Scientist: The target is the TRAM domain of RimO, the ribosomal protein uS12 methylthiotransferase of Streptomyces avermitilis: EERVGETVHVLVESIDDEEGAVGRAEHQAPETDGQVLFTSGEGLTVGRMVEAKVVGTEGVDLVAEPLP

The starting design is a 78-residue minibinder: QSERVERLQRLFRRIANRRLAGLASPEYRERIIERALDATRAMVEEIGENPSDEDINELFRRFMNRFRAAAERFLAAQ

How does it sit on the target?

Colleague: Every structure and outcome here is a prediction, with nothing measured experimentally. The binder rests helices 1 and 3 against the target's strands and neighbouring loops. On helix 1, L11 lies against target T39 and V63, and I15 against target L37 and E58. Binder R4, R7 and R19 form salt bridges with target E65, E42 and E58, respectively, while R14 hydrogen-bonds to the backbone of target E18.

On helix 3, F60 covers target V55, G56, T57 and V63. Binder I56 meets target V55, N57 meets target V4, and D53 pairs with target K53 while lying near the like-charged target E65.

Scientist: Would N to G at binder position 57, with R to A at position 66, leave it binding any differently?

Colleague: Yes, it is predicted to bind more strongly. Glycine gives up the contact with target V4 and only grazes target V55. Position 66, also on helix 3, has no lasting contact either way. Elsewhere, binder R18 gains a salt bridge to target D61. Neither mutation can be credited alone, and both carry forward in the current lead.

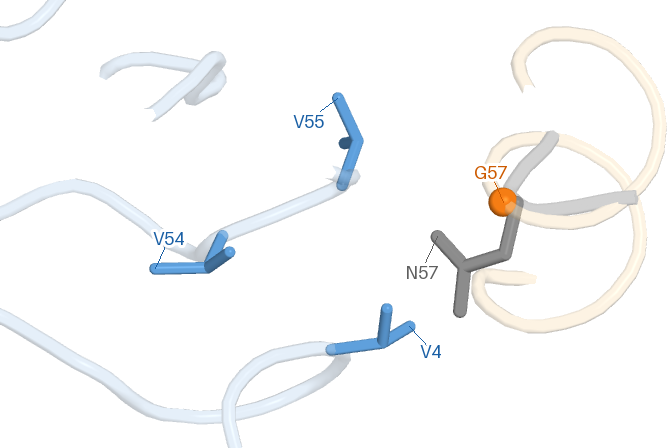
N to G at position 57 near target V4, V54 and V55, with the old side chain gray, the new one orange and target residues blue. Only one of the repeated predictions is pictured each time, with dashes for its possible hydrogen bonds; the text follows the consensus of the predictions, so the two can differ.

Scientist: Does L to V at position 11, with R to G at position 14, make it bind better?

Colleague: No, predicted binding is far worse, and the design has no reliable placement. In the current lead, L11 contacts target T39 and V63, and R14 hydrogen-bonds to the backbone of target D17 and E18. Valine has less reach, while glycine removes the side chain and can loosen a helix. Either could be responsible.

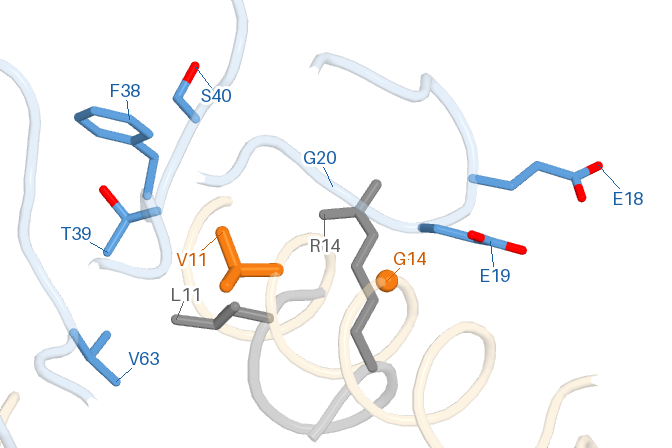
L to V at position 11 and R to G at position 14, near target E18, G20, T39 and V63.

Scientist: Is binding gained or reduced with R to Y at position 18 and D to E at position 53?

Colleague: Greatly reduced, in the prediction, with no dependable bound arrangement. Tyrosine cannot replace R18's salt bridge to target D61. Glutamate keeps D53's charge, but its extra length might fit poorly near target K53 and E65. The two effects cannot be separated.

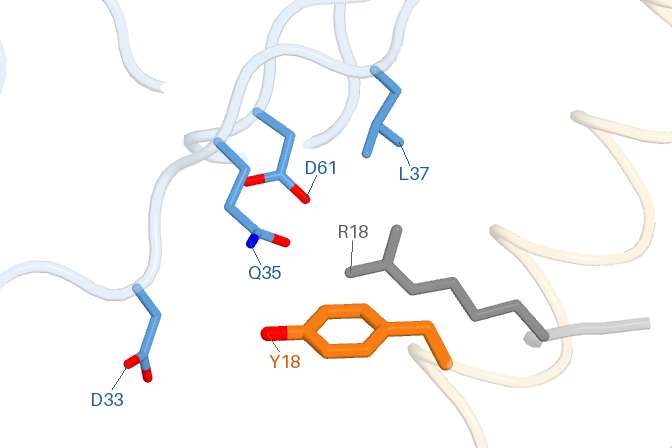
R to Y at position 18, with target D33, Q35, L37 and D61.

Scientist: I need something at least as good as the current lead. Does R to H at position 14 clear that bar?

Colleague: No, it is predicted to fall far short, and its position on the target becomes uncertain. Arginine reaches the backbone of target D17 and E18 and rests against target G20. Histidine, shorter and mostly neutral, probably cannot hold that acidic loop in the same way.

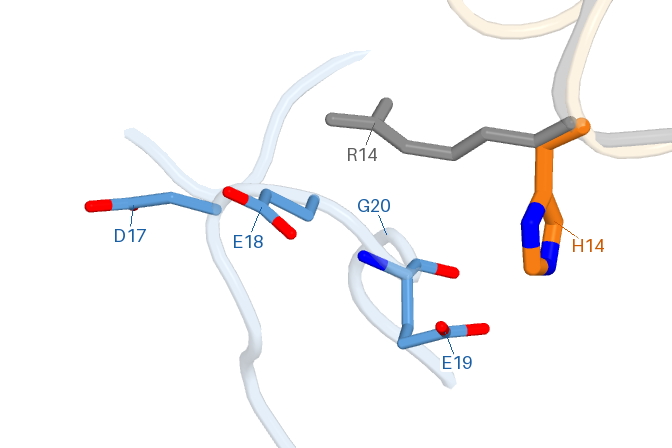
R to H at position 14, beside target D17, E18, E19 and G20.

Scientist: L to Q at position 11, with R to K at position 19, would impair recognition. True?

Colleague: True, modelled recognition suffers badly, and no convincing complex emerges. Lysine keeps the charge that R19 offers target E58, whereas glutamine brings a polar amide to where leucine meets target T39 and V63. That makes position 11 the likelier cause, though it is not isolated.

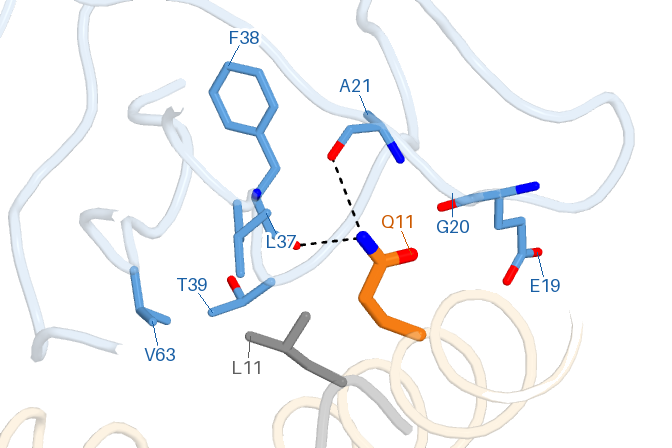
L to Q at position 11, near target L37, F38, T39 and V63.

Scientist: Tell me what R to N at position 4 and R to S at position 7 do to affinity.

Colleague: They lower predicted affinity sharply, leaving no trustworthy pose. These helix 1 arginines pair with target E65 and E42, and short, neutral replacements can form neither salt bridge. Which mutation matters more is unclear from this design.

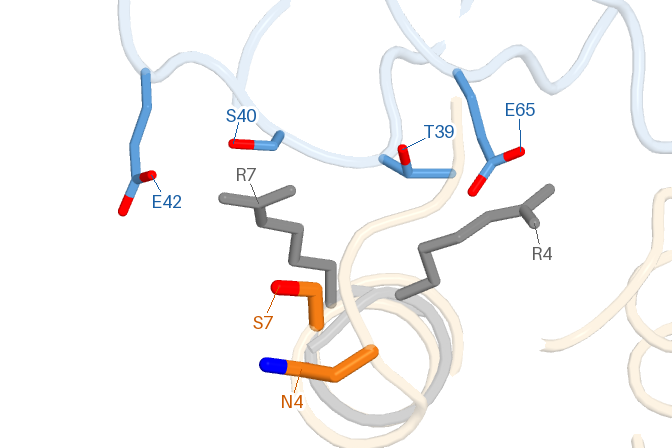
R to N at position 4 and R to S at position 7, laid onto the earlier design's pose near target T39, S40, E42 and E65.

Scientist: Would F to T at position 60 change binding?

Colleague: Yes, it is expected to be far weaker, and the binder cannot be placed with confidence. In the current lead, the ring lies over target G56, T57 and V63. Glycine leaves room on a strand for a broad side chain, and threonine is probably too small to fill it.

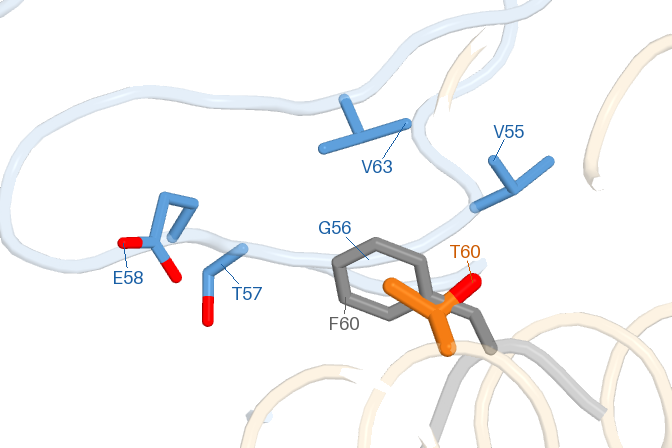
F to T at position 60, with target V55, G56, T57 and V63.

Scientist: Does R to H at position 19 improve binding?

Colleague: No, predicted binding stays about the same. The salt bridge to target E58 becomes a hydrogen bond, suggesting that a polar partner is enough here. The current lead keeps R19.

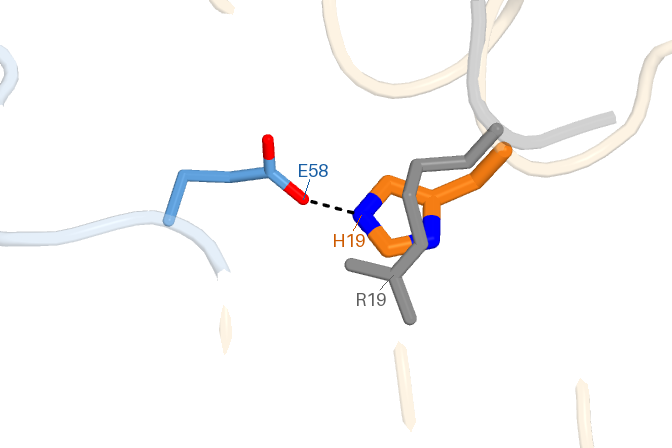
R to H at position 19, beside target E58.

Scientist: Is binding gained or reduced with F to Y at position 60?

Colleague: Heavily reduced, according to the prediction, and the pose is unresolved. Tyrosine adds only a hydroxyl to the ring covering target G56, T57 and V63, but that group may lack room or a hydrogen-bond partner. Together with threonine, this suggests the site is selective for both shape and nonpolar character.

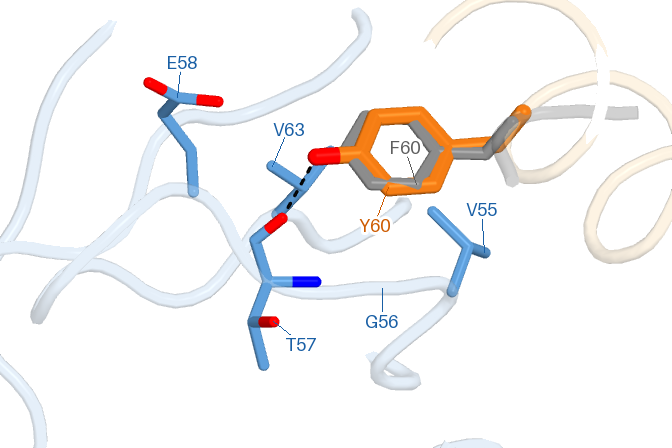
F to Y at position 60, with target V55, G56, T57 and V63.

Scientist: Does R to D at position 7 at least match the current lead?

Colleague: Yes, it roughly matches in predicted binding. Aspartate loses the salt bridge to target E42 but stays against target S40 and also meets T39. That bridge therefore looks dispensable, although R7 stays in the current lead.

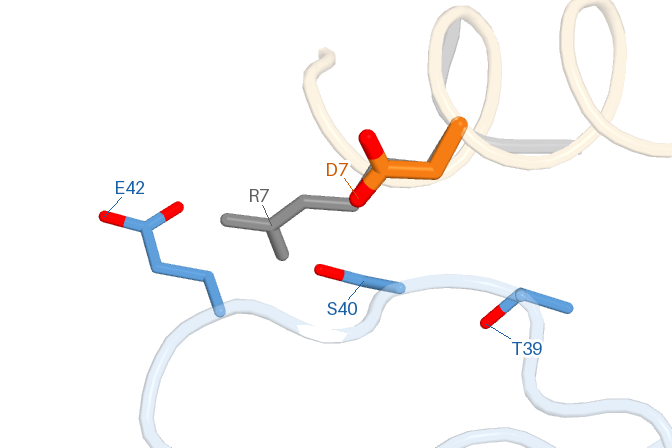
R to D at position 7, near target T39, S40 and E42.

Scientist: D to E at position 38 would impair recognition. True?

Colleague: Not true; computed recognition holds steady. Neither residue engages the target from this helix 2 position. Binder E3 comes near the like-charged target E42, at no apparent cost. The mutation is not kept.

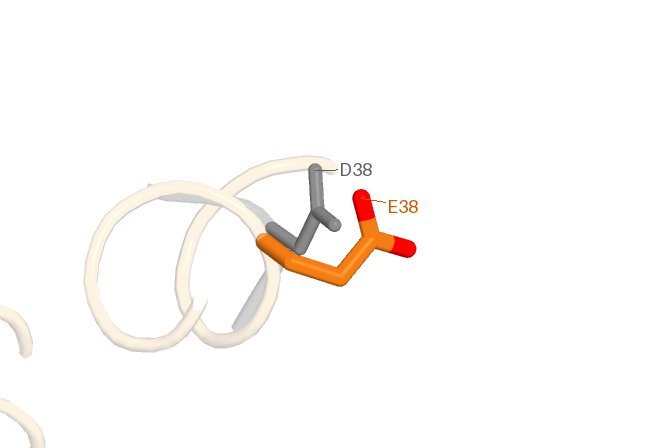
D to E at position 38, with no target residue close enough to draw.

Scientist: What does G to Q at position 57 do to affinity?

Colleague: It raises predicted affinity. Where glycine only brushes target V55, glutamine lies against both V4 and V55. The starting asparagine meets only target V4, so extra reach may help, as may glutamine's greater preference for helices. The current lead now carries Q57 and A66.

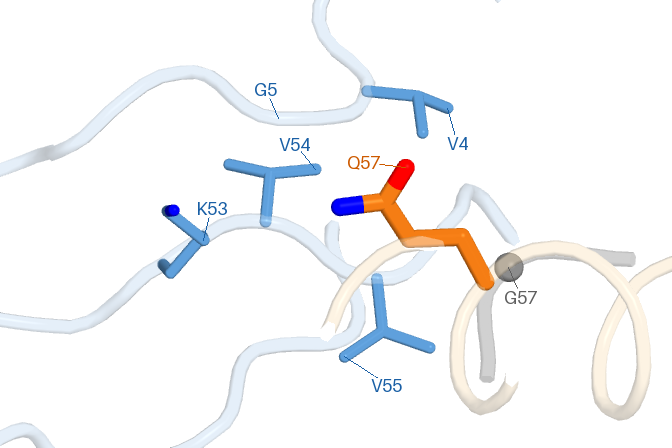
G to Q at position 57, near target V4, G5 and V55.

Scientist: Would R to P at position 14, with I to R at position 56, bind any differently?

Colleague: Yes, far more weakly in the prediction, with no settled placement. Proline removes the side chain that bonds to the backbone of target E18, and may distort helix 1. Arginine puts a charge where I56 makes a nonpolar contact with target V55. Both are plausible causes.

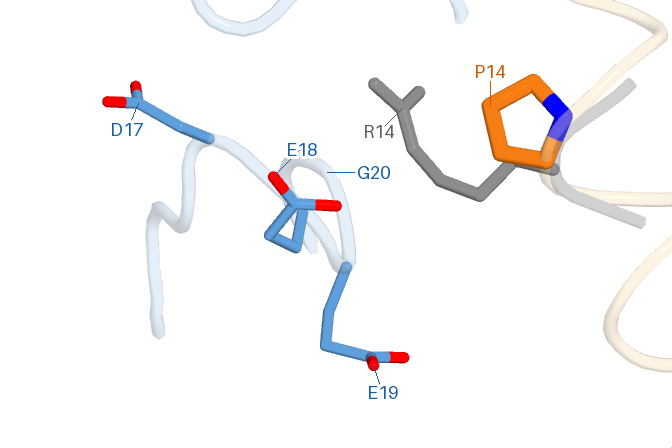
R to P at position 14, laid onto the earlier design's pose beside target D17, E18, E19 and G20.

Scientist: Does R to K at position 4, with R to Q at position 7, bind better?

Colleague: No, it is predicted to bind far worse. Lysine keeps the salt bridge to target E65, while glutamine loses target E42 and hydrogen-bonds to S40. Elsewhere, binder L8 gains target T39, R18 bonds to target Q35, and F60 loses target V55. These shifts do not readily explain so large a drop. Since position 7 tolerates aspartate, losing R4 is a suspect, but an unproven one.

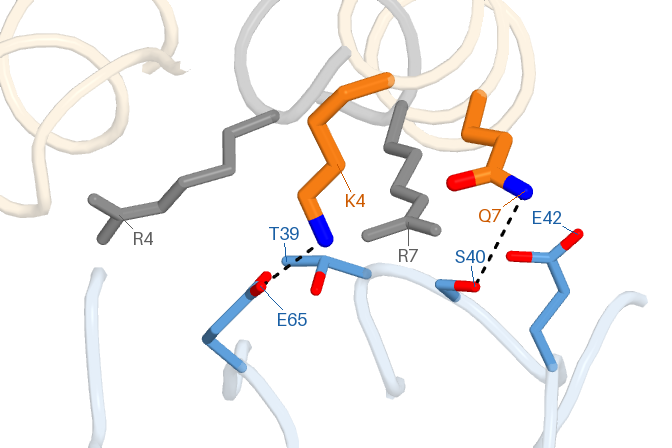
R to K at position 4 and R to Q at position 7, with target T39, S40, E42 and E65.

Scientist: Is binding gained or reduced with R to E at position 18?

Colleague: Reduced, as modelled. In the current lead, R18 bridges to target E58 and D61. Glutamate gives up both and sits near target E19, so repulsion probably adds to the lost attraction.

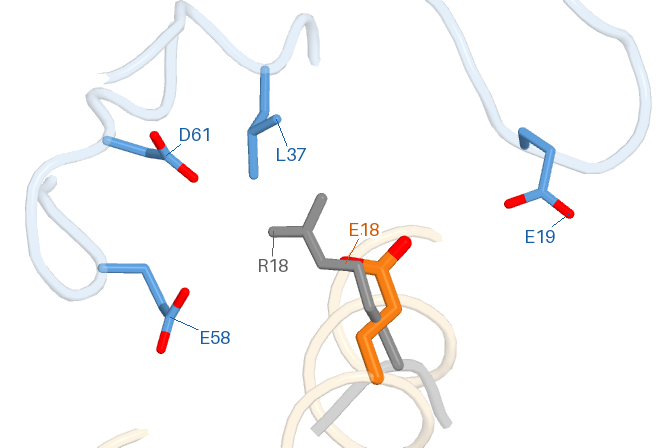
R to E at position 18, near target E19, L37, E58 and D61.

Scientist: Is Q to S at position 1 at least as good as the current lead?

Colleague: Yes, the two are predicted to be about level. This residue at the binder's tip makes no stable target contact in either form. Q1 stays.

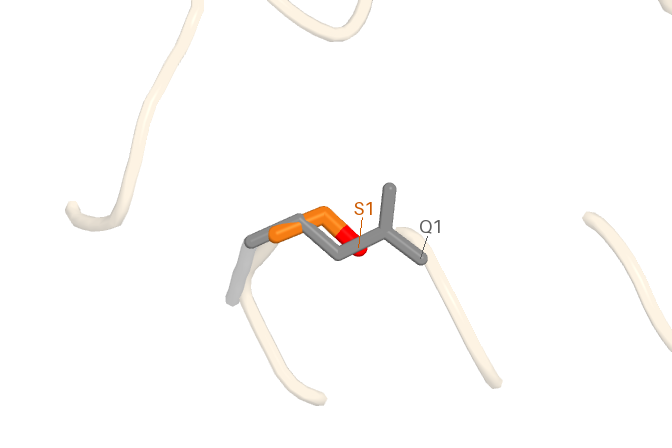
Q to S at position 1, with no target residue near enough to show.

Scientist: F to L at position 63 would impair recognition. True?

Colleague: Not true; predicted recognition improves. Neither side chain makes a lasting target contact, and nearby binder F60 loses its contact with target T57, so the contacts do not explain the gain. Helix 3 might settle better within the binder. L63 joins the current lead.

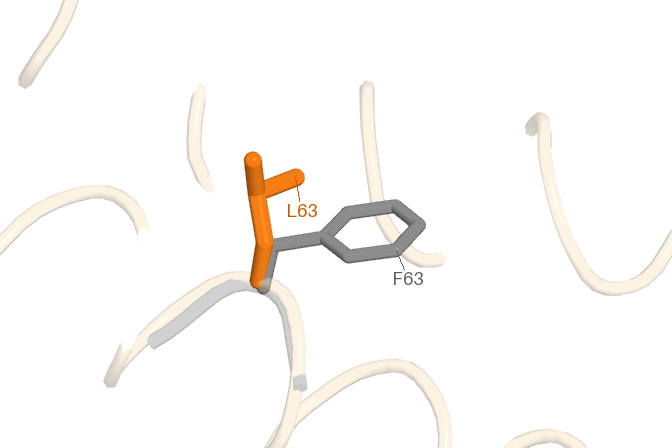
F to L at position 63, with no target residue within drawing range.

Scientist: Tell me what M to R at position 64 does to affinity.

Colleague: It leaves computed affinity essentially unchanged. Methionine just skims target E58, whereas arginine hydrogen-bonds to the backbone and side chain of target T57. Meanwhile, binder R18 loses its bridges to target E58 and D61, so the changes may cancel. M64 stays.

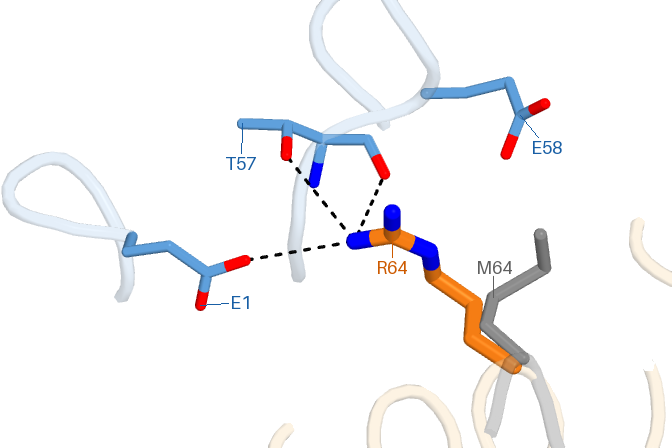
M to R at position 64, with target E1, T57 and E58.

Scientist: Would D to W at position 53 leave binding any different?

Colleague: Yes, it is predicted to be weaker. Tryptophan spreads over target K53, E65 and L67, and binder R4 gains packing against target E65, but the salt bridge to K53 disappears. The added contact apparently does not make up for that charge pair.

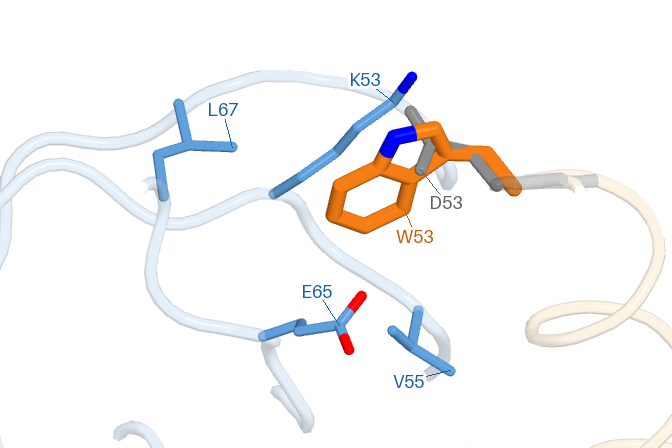
D to W at position 53, near target K53, V55, E65 and L67.

Scientist: Which design is best overall?

Colleague: The one carrying N to Q at position 57, F to L at position 63 and R to A at position 66. It is predicted to bind far better than the start, with a confidently modelled interface. Its sequence is: QSERVERLQRLFRRIANRRLAGLASPEYRERIIERALDATRAMVEEIGENPSDEDIQELFRRLMNAFRAAAERFLAAQ

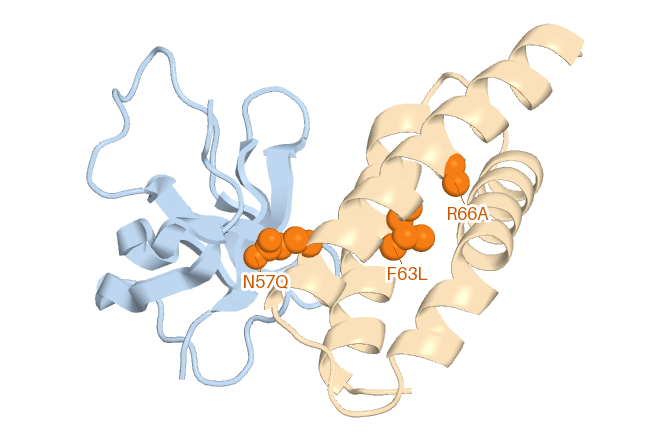
The whole final complex, with the target pale blue, the binder pale orange and side chains that differ from the start as orange spheres.

Scientist: So what does this target want from a binder?

Colleague: The predictions favor a nonpolar centre bordered by polar and charged contacts. The clearest preferences are phenylalanine at binder position 60, over target G56 and V63, and arginine at 14, reaching the backbone of the target's acidic loop. Binder L11, I15 and I56 complete the centre, although none is varied alone. Glutamine suits position 57 beside target V4, and leucine suits 63, probably indirectly.

Around that centre, they favor arginine at 18 facing target E58 and D61, aspartate at 53 facing target K53, and possibly arginine at 4 facing target E65. Binder positions 1, 7, 19, 38 and 64 each tolerate a substitution. The predictions argue against threonine or tyrosine at 60, histidine at 14, a negative charge at 18, and trading the salt bridge at 53 for bulk.